# Reading an antibody interface on thioredoxin-1, one mutant at a time

The residue that catches the eye at this site is a tryptophan, just ahead of the pair of cysteines that thioredoxins use for redox chemistry. The target is thioredoxin-1 from Inbricusvirus inbricus, and the binder is an antibody Fv. Every structure and binding outcome below is a prediction, with no affinity measurement behind it.

Target sequence: MTREEFDNAVAVGPKLMVRFTASWCGPCKVYGPVFDEVLDKHPEVNTLVIDADSNKELCASLGVRGLPTTMRFENGALYSTKVGSLTAGQLETILAG

Starting Fv: VH: EVQLQESGAELVRPGTSVKMSCKAAGYTFIRYTLGWVKQRPGHGLEWIGDIQLLIGSVNYNEKFKGKATLTADTSSSTAYMQLSSLTSEDSALYYCARTKGHTPGIYGYWGQGTLVTVSA VL: DIVMTQSPASLSASVGETVTITCRASENIYTDLTWYQQKQGKSPQLLVYNADTLEEGVPSRFSGSGSGTQFSLKINSLQPEDFGSYYCQHYSKKPFTFGTGTKLEIK

Modelled complex:
């Protein structure tokens, strides 16, 4: 995925949640199902999951340094970035903010 | 409830093309990745490729580049696969499948399959 | 491409027995492995993902294990409805590939 493709995804709707992950990331394996379960309750929010190993240039351009990383975009702009596994409550707080 | 309904069986001649569909229901179409899988008796299951609907990104198994073309119409929540230059090797059952969550390759929901028979 | 090798290719067992199907990857896939069950005439069904996590609704007599290149699916107390084909599949990198399959026949 190029940066231009990513920027187009950000533009598709007013809300986007992005999760960065990798096959070697143990915490990512536990976090993924939590992220999916919460986001299933918010169908108005677009979602994107990005594999860091296959998207090294994109991750560098976005400043992704640790995994898992969650980013919220609102109206085309980065609203927040959280590094590490998040609980369902933390995700709901990000979605509400 | 997630549903993937594939188009009906196709009986086609060698050298022609066929386009099959996978109509999705019960979820927000652009939020998930759809994969396509070929099954022939004695050959098991082969991954053809997938399409990430939010950005329209398509990834093909190299074996199927030039053979398969994956597209989608987001307004009708329908994905398509076209097979070109058909041979007897293309006679198979073709599945569309949606990811369980957002991780590519974990296929939690499957269509019923489209049978393609290539016969002279 | 990562080659997925299953064994055995076919297996006959009696109801109540415990069976184990193995899957070997040609390179490290960490825990990025699914198991599918396909009953005759039906679509594949997800049983296990992340090597050892059971899909919702899958009976607890099924269990997956392994990491790296060596993986197993175990079925305790085999039931008549368990016959069919079983496939492993990795999703560590594209292209995703399936194992060669294991046909489980009930005696």
């Amino acid at each position: 995925m190029t940066r231009e493709e990513f920027d187009n995804a950000v533009a598709v709707g007013p809300k986007l949640m992005v999760r960065f992950t990798a096959s070697w990331c143990g915490p990512c394996k536990v976090y993924g199902p939590v992220f999916d379960e919460v986001l299933d309750k918010h169908p108005e929010v677009n979602t994107l999951v990005i594999d860091a190993d296959s998207n090294k240039e994109l991750c560098a351009s976005l400043g992704v340094r640790g995994l898992p990383t969650t980013m919220r975009f609102e109206n085309g702009a980065l609203y927040s970035t959280k590094v590490g596994s998040l609980t369902a409550g933390q995700l709901e707080t990000i979605l509400a903010g | 409830e997630v549903q993937l309904q594939e188009s009906g069986a196709e009986l086609v001649r060698p050298g022609t093309s066929v386009k099959m569909s996978c109509k999705a229901a019960g979820y927000t179409f652009i939020r998930y990745t759809l994969g396509w899988v070929k099954q022939r008796p004695g050959h098991g299951l082969e991954w053809i490729g997938d399409i990430q609907l939010l950005i329209g990104s398509v990834n093909y198994n190299e074996k199927f580049k030039g053979k398969a073309t994956l597209t989608a119409d987001t307004s009708s929540s329908t994905a398509y696969m076209q097979l070109s230059s058909l041979t007897s090797e293309d006679s198979a059952l073709y599945y569309c499948a949606r990811t369980k969550g957002h991780t590519p390759g974990i296929y939690g929901y499957w269509g019923q399959g489209t049978l393609v028979t290539v016969s002279a | 491409d990562i080659v997925m090798t299953q064994s055995p290719a076919s297996l006959s067992a009696s109801v109540g027995e415990t069976v184990t199907i193995t899957c070997r990857a040609s390179e490290n896939i960490y825990t990025d492995l699914t198991w599918y069950q396909q009953k005759q005439g039906k679509s594949p069904q997800l049983l296990v993902y992340n090597a050892d996590t059971l899909e919702e609704g899958v009976p607890s007599r099924f269990s997956g294990s392994g990491s790296g290149t060596q993986f197993s699916l175990k079925i305790n107390s085999l039931q008549p409805e368990d016959f069919g084909s079983y496939y492993c599949q990795h999703y560590s990198k594209k292209p995703f590939t399936f194992g060669t399959g294991t046909k489980l026949e009930i005696k």

Numbering runs sequentially along each chain and follows no antibody scheme. Binder residues are tagged VH or VL, and untagged residues belong to the target.

In the starting model, VL Y30 lies against that tryptophan, W24, and its neighbour S23, while VL D32 and VL N50 meet K29. VH H102 sits among D36, T47 and V49. VH Y32 hydrogen-bonds to D40, and VH R31 to the backbone of L39 and V45. VH Q52, L54 and I55 share a largely nonpolar patch made of M1, A9, V12, N46 and L48. This design is the current lead to begin with.

## 1. VH H102Y and VL Y30I

Re: VH H102Y with VL Y30I, the mutant is predicted to bind far more loosely than the current lead. It cannot be placed reliably on the target, so there are no new contacts to read.

The histidine in CDR-H3 rests against D36, T47 and V49 and hydrogen-bonds to T47, and tyrosine may be too long for that spot. In CDR-L1, isoleucine removes the flat ring next to S23 and W24. Either change could be responsible, and neither is kept.

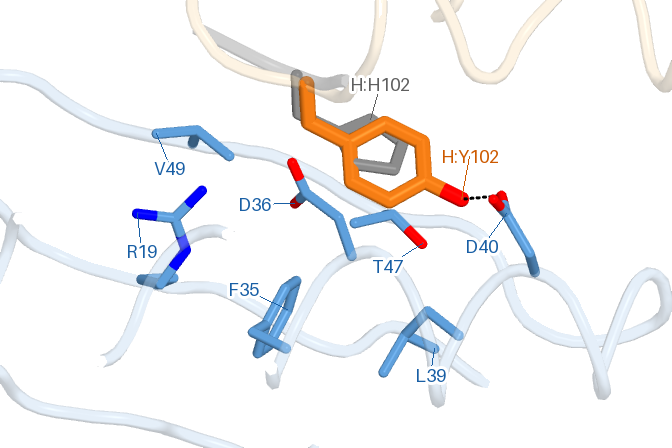
VH H102Y near D36, T47 and V49, with the old side chain in gray, the new one in orange and target residues in blue. Only one of the repeated predictions is pictured each time, with dashes for its possible hydrogen bonds; a bond that most other predictions lack is treated as absent in the text.

## 2. VL Y30N

In silico, the VL Y30N variant's affinity declines relative to the current lead. Asparagine only grazes S23 and W24, where tyrosine lies firmly against both. VL D32 also loses its packing with S23 and VH H102 its hydrogen bond to T47, although VH R31 picks up bonds to T47 and the H42 backbone.

A small amide probably cannot cover a tryptophan the way an aromatic ring does. The tyrosine stays.

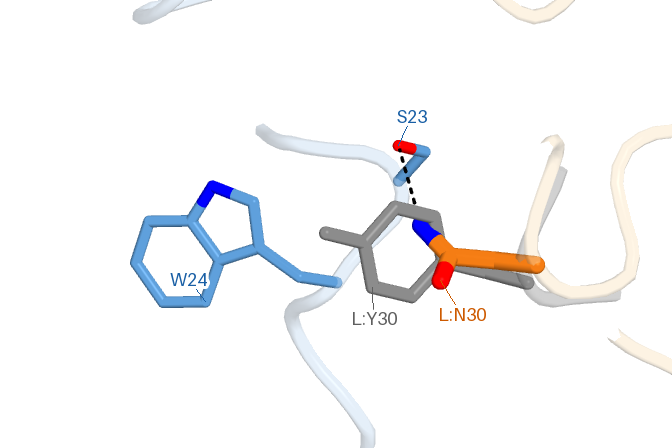
VL Y30N beside S23 and W24.

## 3. VH T103E and VL Y49R

Binding after VH T103E and VL Y49R is predicted to be stronger. The contacts explain little: VH position 103 trades a faint touch on R19 for one on V49, and VH H102 loses its packing with V49. In the VL framework, the tyrosine has no steady partner, while the arginine just reaches P33 and D36.

Charge complementarity is a plausible reason, with arginine near acidic D36 and glutamate in the vicinity of R19, but the two contributions cannot be separated. This mutant becomes the current lead.

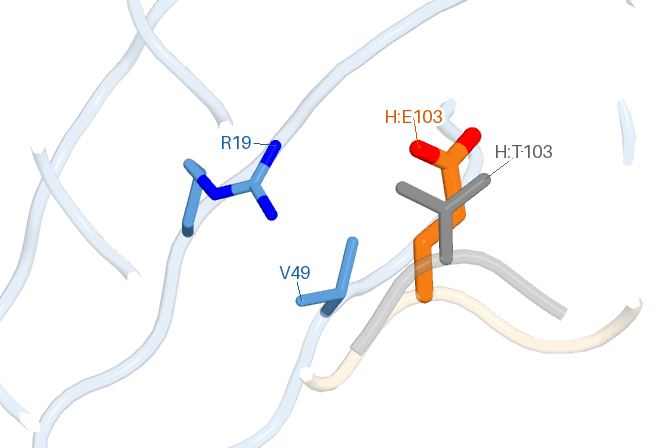
VH T103E with R19 and V49.

## 4. VH R31K

Re: VH R31K, the model has this mutant binding more tightly than the current lead. The arginine in CDR-H1 hydrogen-bonds to the backbone of L39 and V45 and leans on P43. Lysine keeps all of that, adds a bond to the H42 backbone and settles against V45. VH H102 also gains a backbone hydrogen bond to D36.

The target chain turns out of a helix here and offers a cluster of carbonyl oxygens. A compact ammonium group likely fits among them better than a broad, flat guanidinium. The lysine is carried forward.

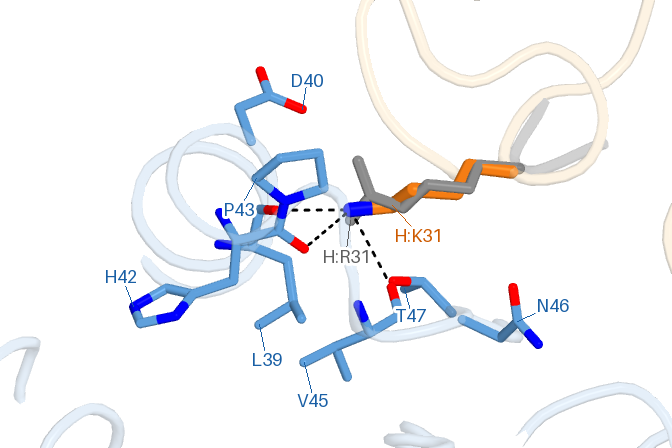
VH R31K beside L39, H42, P43 and V45.

## 5. VH T33N and VL S92V

In silico, affinity improves over the current lead with VH T33N and VL S92V. VH position 33 has no steady target contact as either residue, and VL position 92, in CDR-L3, only brushes S23 before and after. Elsewhere, VH I55 shifts from A9 to L48 and VH K31 eases off V45.

These contacts do not account for the gain, though an effect on loop shape is conceivable. Both changes join the current lead.

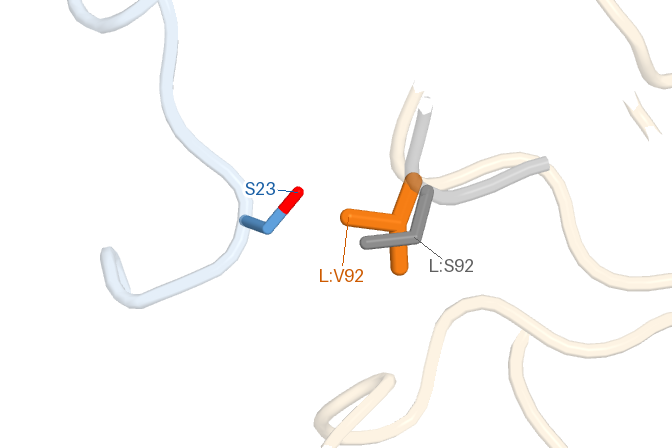
VL S92V next to S23.

## 6. VH K100A and VL D32Y

Binding after VH K100A and VL D32Y is expected to be much weaker. The aspartate in CDR-L1 hydrogen-bonds to S23 and forms a salt bridge with K29. Tyrosine still contacts S23, now bonding to its backbone, but cannot pair with the lysine's charge. The salt bridge that VL R49 makes with D36 in the current lead also goes, while VH E103 pairs with R19 and VL T31 bonds to K29.

Losing the acid beside K29 is a likely cost. However, VH K100A also removes a positive charge near D40, even though direct contact there is marginal for both residues. The pair is dropped.

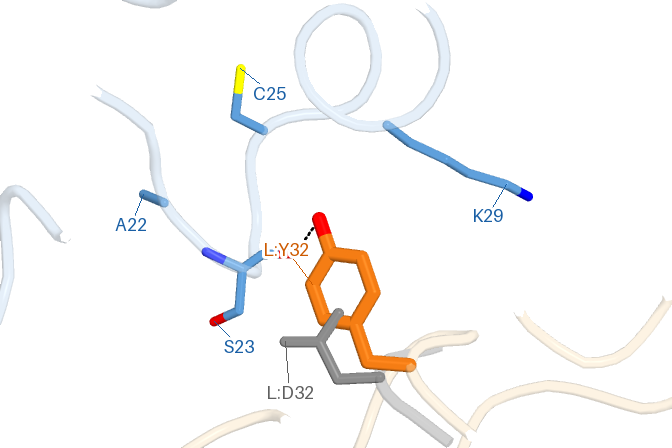
VL D32Y with S23 and K29.

## 7. VH T28I and VH K31R

Re: VH T28I with VH K31R, predicted binding is far looser than for the current lead. Isoleucine makes fuller contact with P43 than threonine does. The restored arginine bonds to T47 and the backbone of L39 and V45, but gives up H42 and P43. D36 loses both its backbone bond from VH H102 and its salt bridge with VL R49.

The direction agrees with mutant 4, where lysine is favored over arginine, though the isoleucine may contribute too. Neither change is kept.

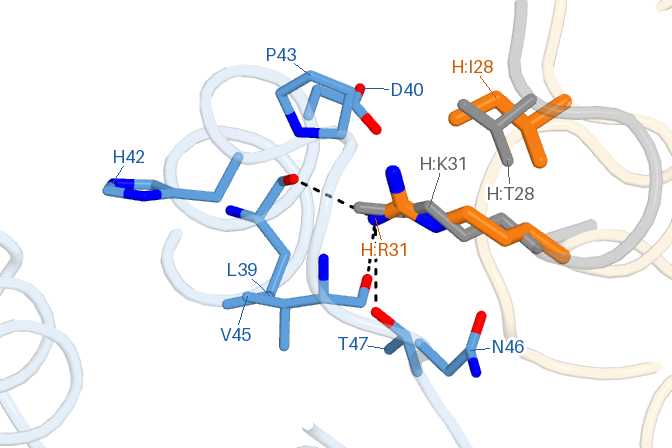
VH K31R and VH T28I near L39, H42, P43, V45 and T47.

## 8. VL N50V

In silico, the VL N50V variant's affinity is on par with the current lead. Asparagine and valine both sit against K29 from CDR-L2. This suggests that the position supplies simple surface contact, with little need for the amide. The asparagine remains.

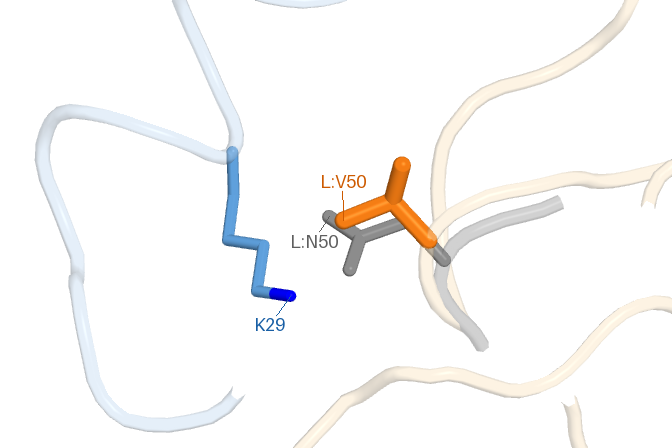
VL N50V against K29.

## 9. VH L54I and VL Y30Q

Binding after VH L54I and VL Y30Q is computed to be much weaker. The leucine in CDR-H2 nestles among A9, V12, N46 and L48, whereas isoleucine holds on to N46 alone. Isoleucine branches closer to the backbone, which may keep it from reaching into the nonpolar patch.

Glutamine at VL position 30 still contacts S23 and W24, but lacks the ring, and mutant 2 suggests that could matter. Both changes are suspects, and both are discarded.

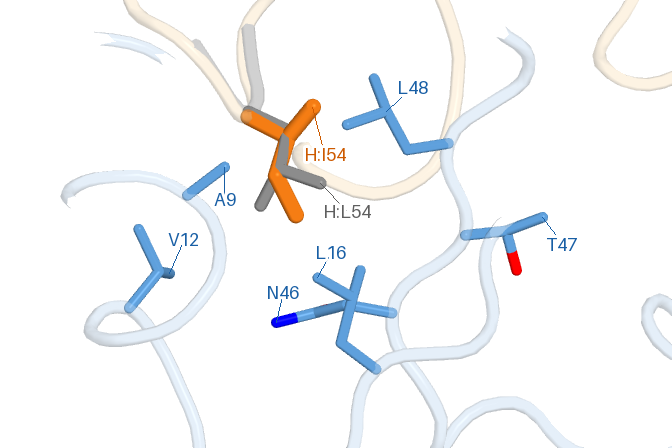
VH L54I by A9, V12, N46 and L48.

## 10. VH G101R and VL V92D

Re: VH G101R with VL V92D, the prediction is for far looser binding than the current lead. Locally, both look attractive. Where glycine in CDR-H3 hardly meets D36, arginine lies along it and forms a salt bridge with D40. The aspartate turns a slight contact with S23 into a hydrogen bond.

Meanwhile, VH Y32 loses its bond to D40, and VH K31 its bonds to the L39 and H42 backbone. The arginine may be competing for D40 and displacing CDR-H1, although the aspartate is not cleared. The current lead stands.

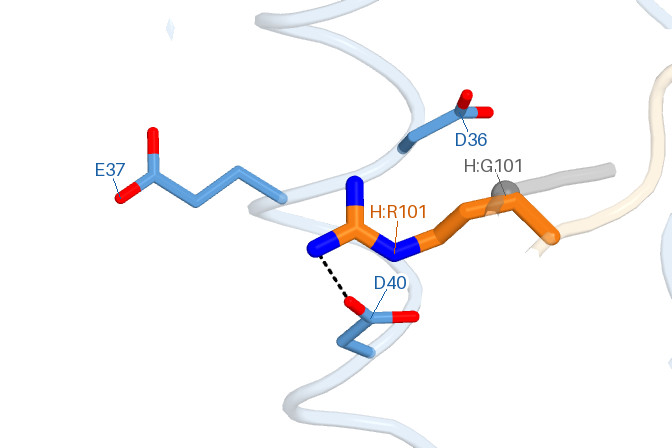
VH G101R near D36, E37 and D40.

## 11. VH T28D and VH Y32S

In silico, affinity falls steeply relative to the current lead with VH T28D and VH Y32S. Serine appears too short to replace the tyrosine's hydrogen bond to D40, and aspartate loses the threonine's light touch on P43. Neither has a steady target contact.

VH K31 swaps its backbone bond from L39 to P43, and VL R49 parts from D36, while VH E103 pairs with R19. Adding an acid near this acidic helix could compound the loss at D40. Neither change goes forward.

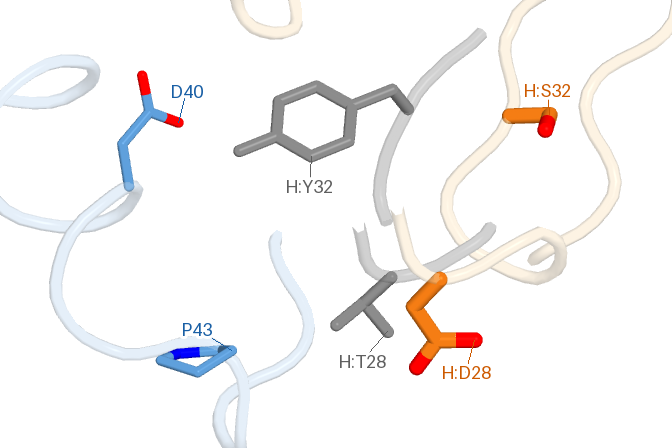
VH T28D and VH Y32S with D40 and P43.

## 12. VH I55V and VL D32E

Binding after VH I55V and VL D32E is predicted to be about the same. Valine covers M1 and L48 as isoleucine does. Glutamate preserves the hydrogen bond to S23 and the salt bridge with K29, and also lies against that lysine.

Each change keeps the original chemistry, and the site seems to absorb the small differences in length. With no clear gain, the current lead is retained.

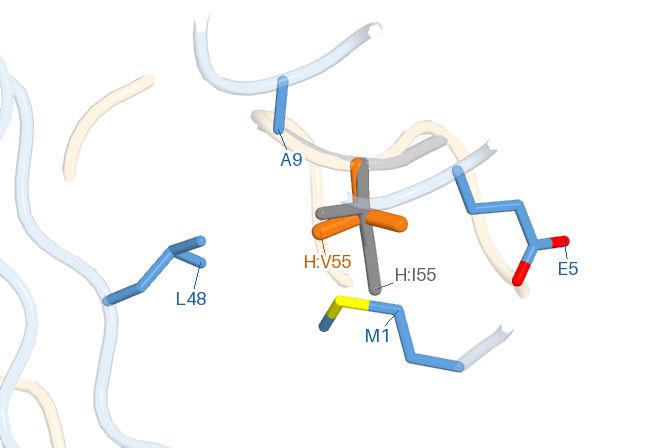
VH I55V near M1 and L48.

## 13. VH Y32H and VL N50Q

Re: VH Y32H with VL N50Q, this mutant is modelled as binding more loosely than the current lead. Histidine only skims D40, so the tyrosine's hydrogen bond is gone, and VL R49 loses its salt bridge with D36. Glutamine sits against K29 just as asparagine does.

Since VL position 50 also accepts valine, the shorter ring at VH position 32 is the likelier cause, though it is not tested alone. Both changes are set aside.

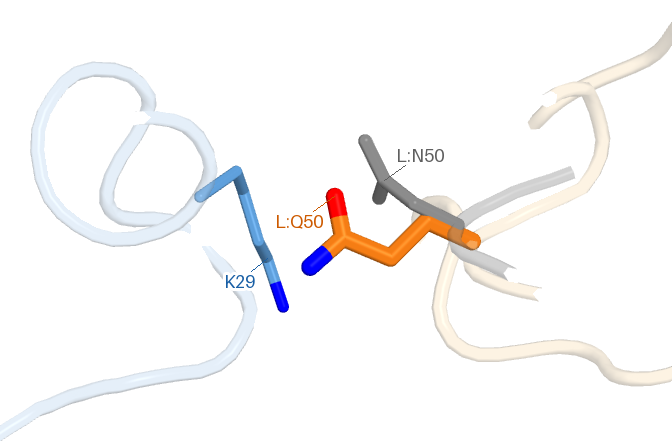
VL N50Q against K29.

## 14. VH K31I and VL V92I

In silico, the variant with VH K31I and VL V92I drops far below the current lead in affinity. An isoleucine side chain cannot donate hydrogen bonds, so the links to the L39, H42 and V45 backbone vanish, along with the P43 contact. It touches N46 instead, and VH H102 comes away from D36.

The isoleucine in VL makes closer contact with S23 than valine does. Leaving the target's carbonyls without their partner looks like the main cost, and neither change is kept.

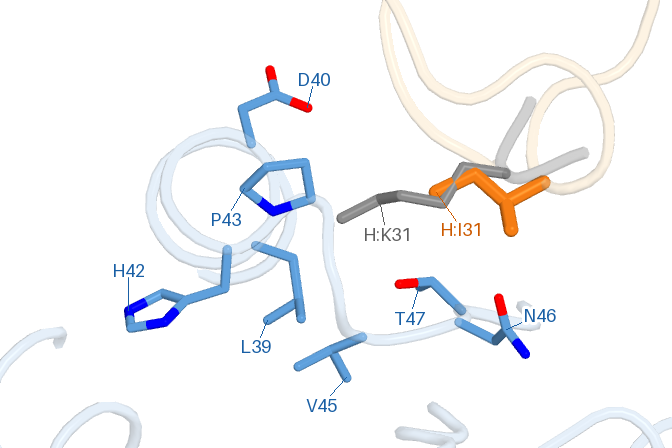
VH K31I beside L39, H42, P43, V45 and N46.

## 15. VH E103S

Binding after VH E103S is expected to be essentially unchanged. Glutamate is at the fringe of R19 and V49, while serine hydrogen-bonds to R19. VL R49 trades its salt bridge with D36 for contact with P33, and VH I55 slips off L48.

Apparently this position does not need a negative charge, and the VL R49 salt bridge can be lost when other contacts form. The glutamate stays.

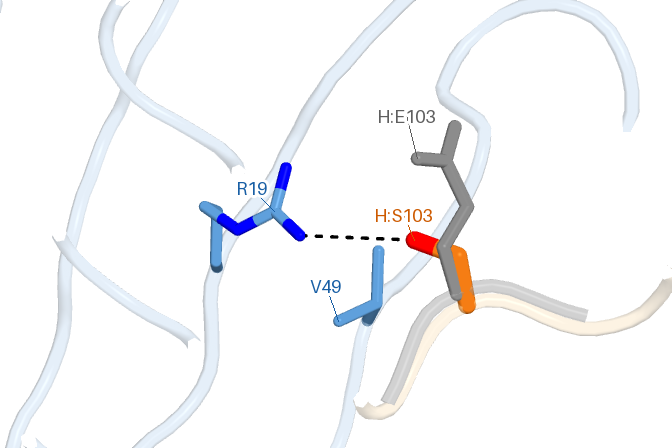
VH E103S with R19 and V49.

## 16. VH T28D and VH Y32K

Re: VH T28D with VH Y32K, computed binding is far looser than for the current lead. Lysine replaces the tyrosine's hydrogen bond to D40 with a salt bridge, and aspartate stays as marginal to P43 as threonine. VH K31 moves, giving up the L39 and H42 backbone for the P43 backbone and contact with N46. VH H102 loses its backbone bond to D36.

As in mutant 10, a new salt bridge to D40 comes with a disturbed VH K31. The tyrosine ring may help hold the loop in position, but VH T28D, shared with mutant 11, could also be at fault. The pair is dropped.

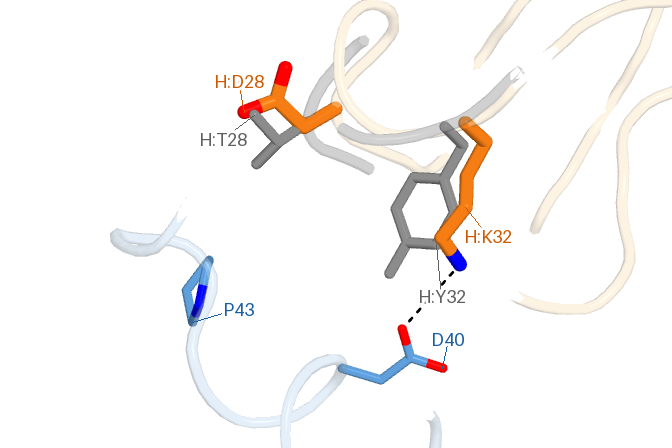
VH Y32K and VH T28D with D40 and P43.

## 17. VH I55Y

In silico, the VH I55Y variant's affinity is level with the current lead. Isoleucine contacts M1 and L48, while tyrosine keeps M1 and exchanges L48 for E5 and A9. Together with the valine in mutant 12, this suggests an open edge with room for different sizes. The isoleucine is retained.

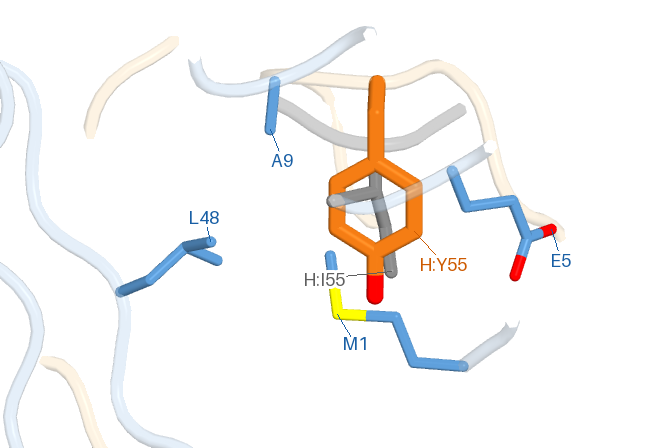
VH I55Y among M1, E5, A9 and L48.

## What this target wants from a binder

The best design overall is mutant 5, which carries VH R31K, T33N and T103E with VL Y49R and S92V. It is predicted to bind far better than the starting Fv, and its modelled interface is confident.

Final Fv: VH: EVQLQESGAELVRPGTSVKMSCKAAGYTFIKYNLGWVKQRPGHGLEWIGDIQLLIGSVNYNEKFKGKATLTADTSSSTAYMQLSSLTSEDSALYYCARTKGHEPGIYGYWGQGTLVTVSA VL: DIVMTQSPASLSASVGETVTITCRASENIYTDLTWYQQKQGKSPQLLVRNADTLEEGVPSRFSGSGSGTQFSLKINSLQPEDFGSYYCQHYVKKPFTFGTGTKLEIK

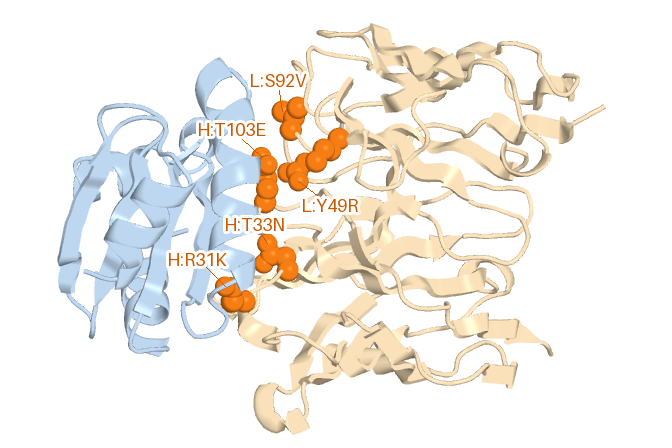
The whole final complex, with the target in pale blue, the binder in pale orange and side chains that differ from the start as orange spheres.

The predictions favor lysine at VH position 31, bonding to the backbone of L39, H42 and V45, and tyrosine at VH position 32, reaching D40. At the tryptophan end of the site, they favor the aromatic VL Y30 against W24 and an acid at VL position 32 for S23 and K29. VH L54 in the nonpolar patch and VH H102 against D36 and T47 also look worth keeping, though each is only replaced alongside another change.

VL R49 offers a suitable partner for D36, but its individual benefit is unproven, as are those of VH N33 and VL V92. There is more freedom at VH positions 55 and 103 and VL position 50, where the alternatives tested alone leave predicted binding about the same.

The predictions argue against removing the donor at VH position 31, shortening either interface tyrosine, or adding a charged partner for D40 at the expense of the CDR-H1 hydrogen bonds. On this target, a new contact needs to be weighed against the ones it displaces.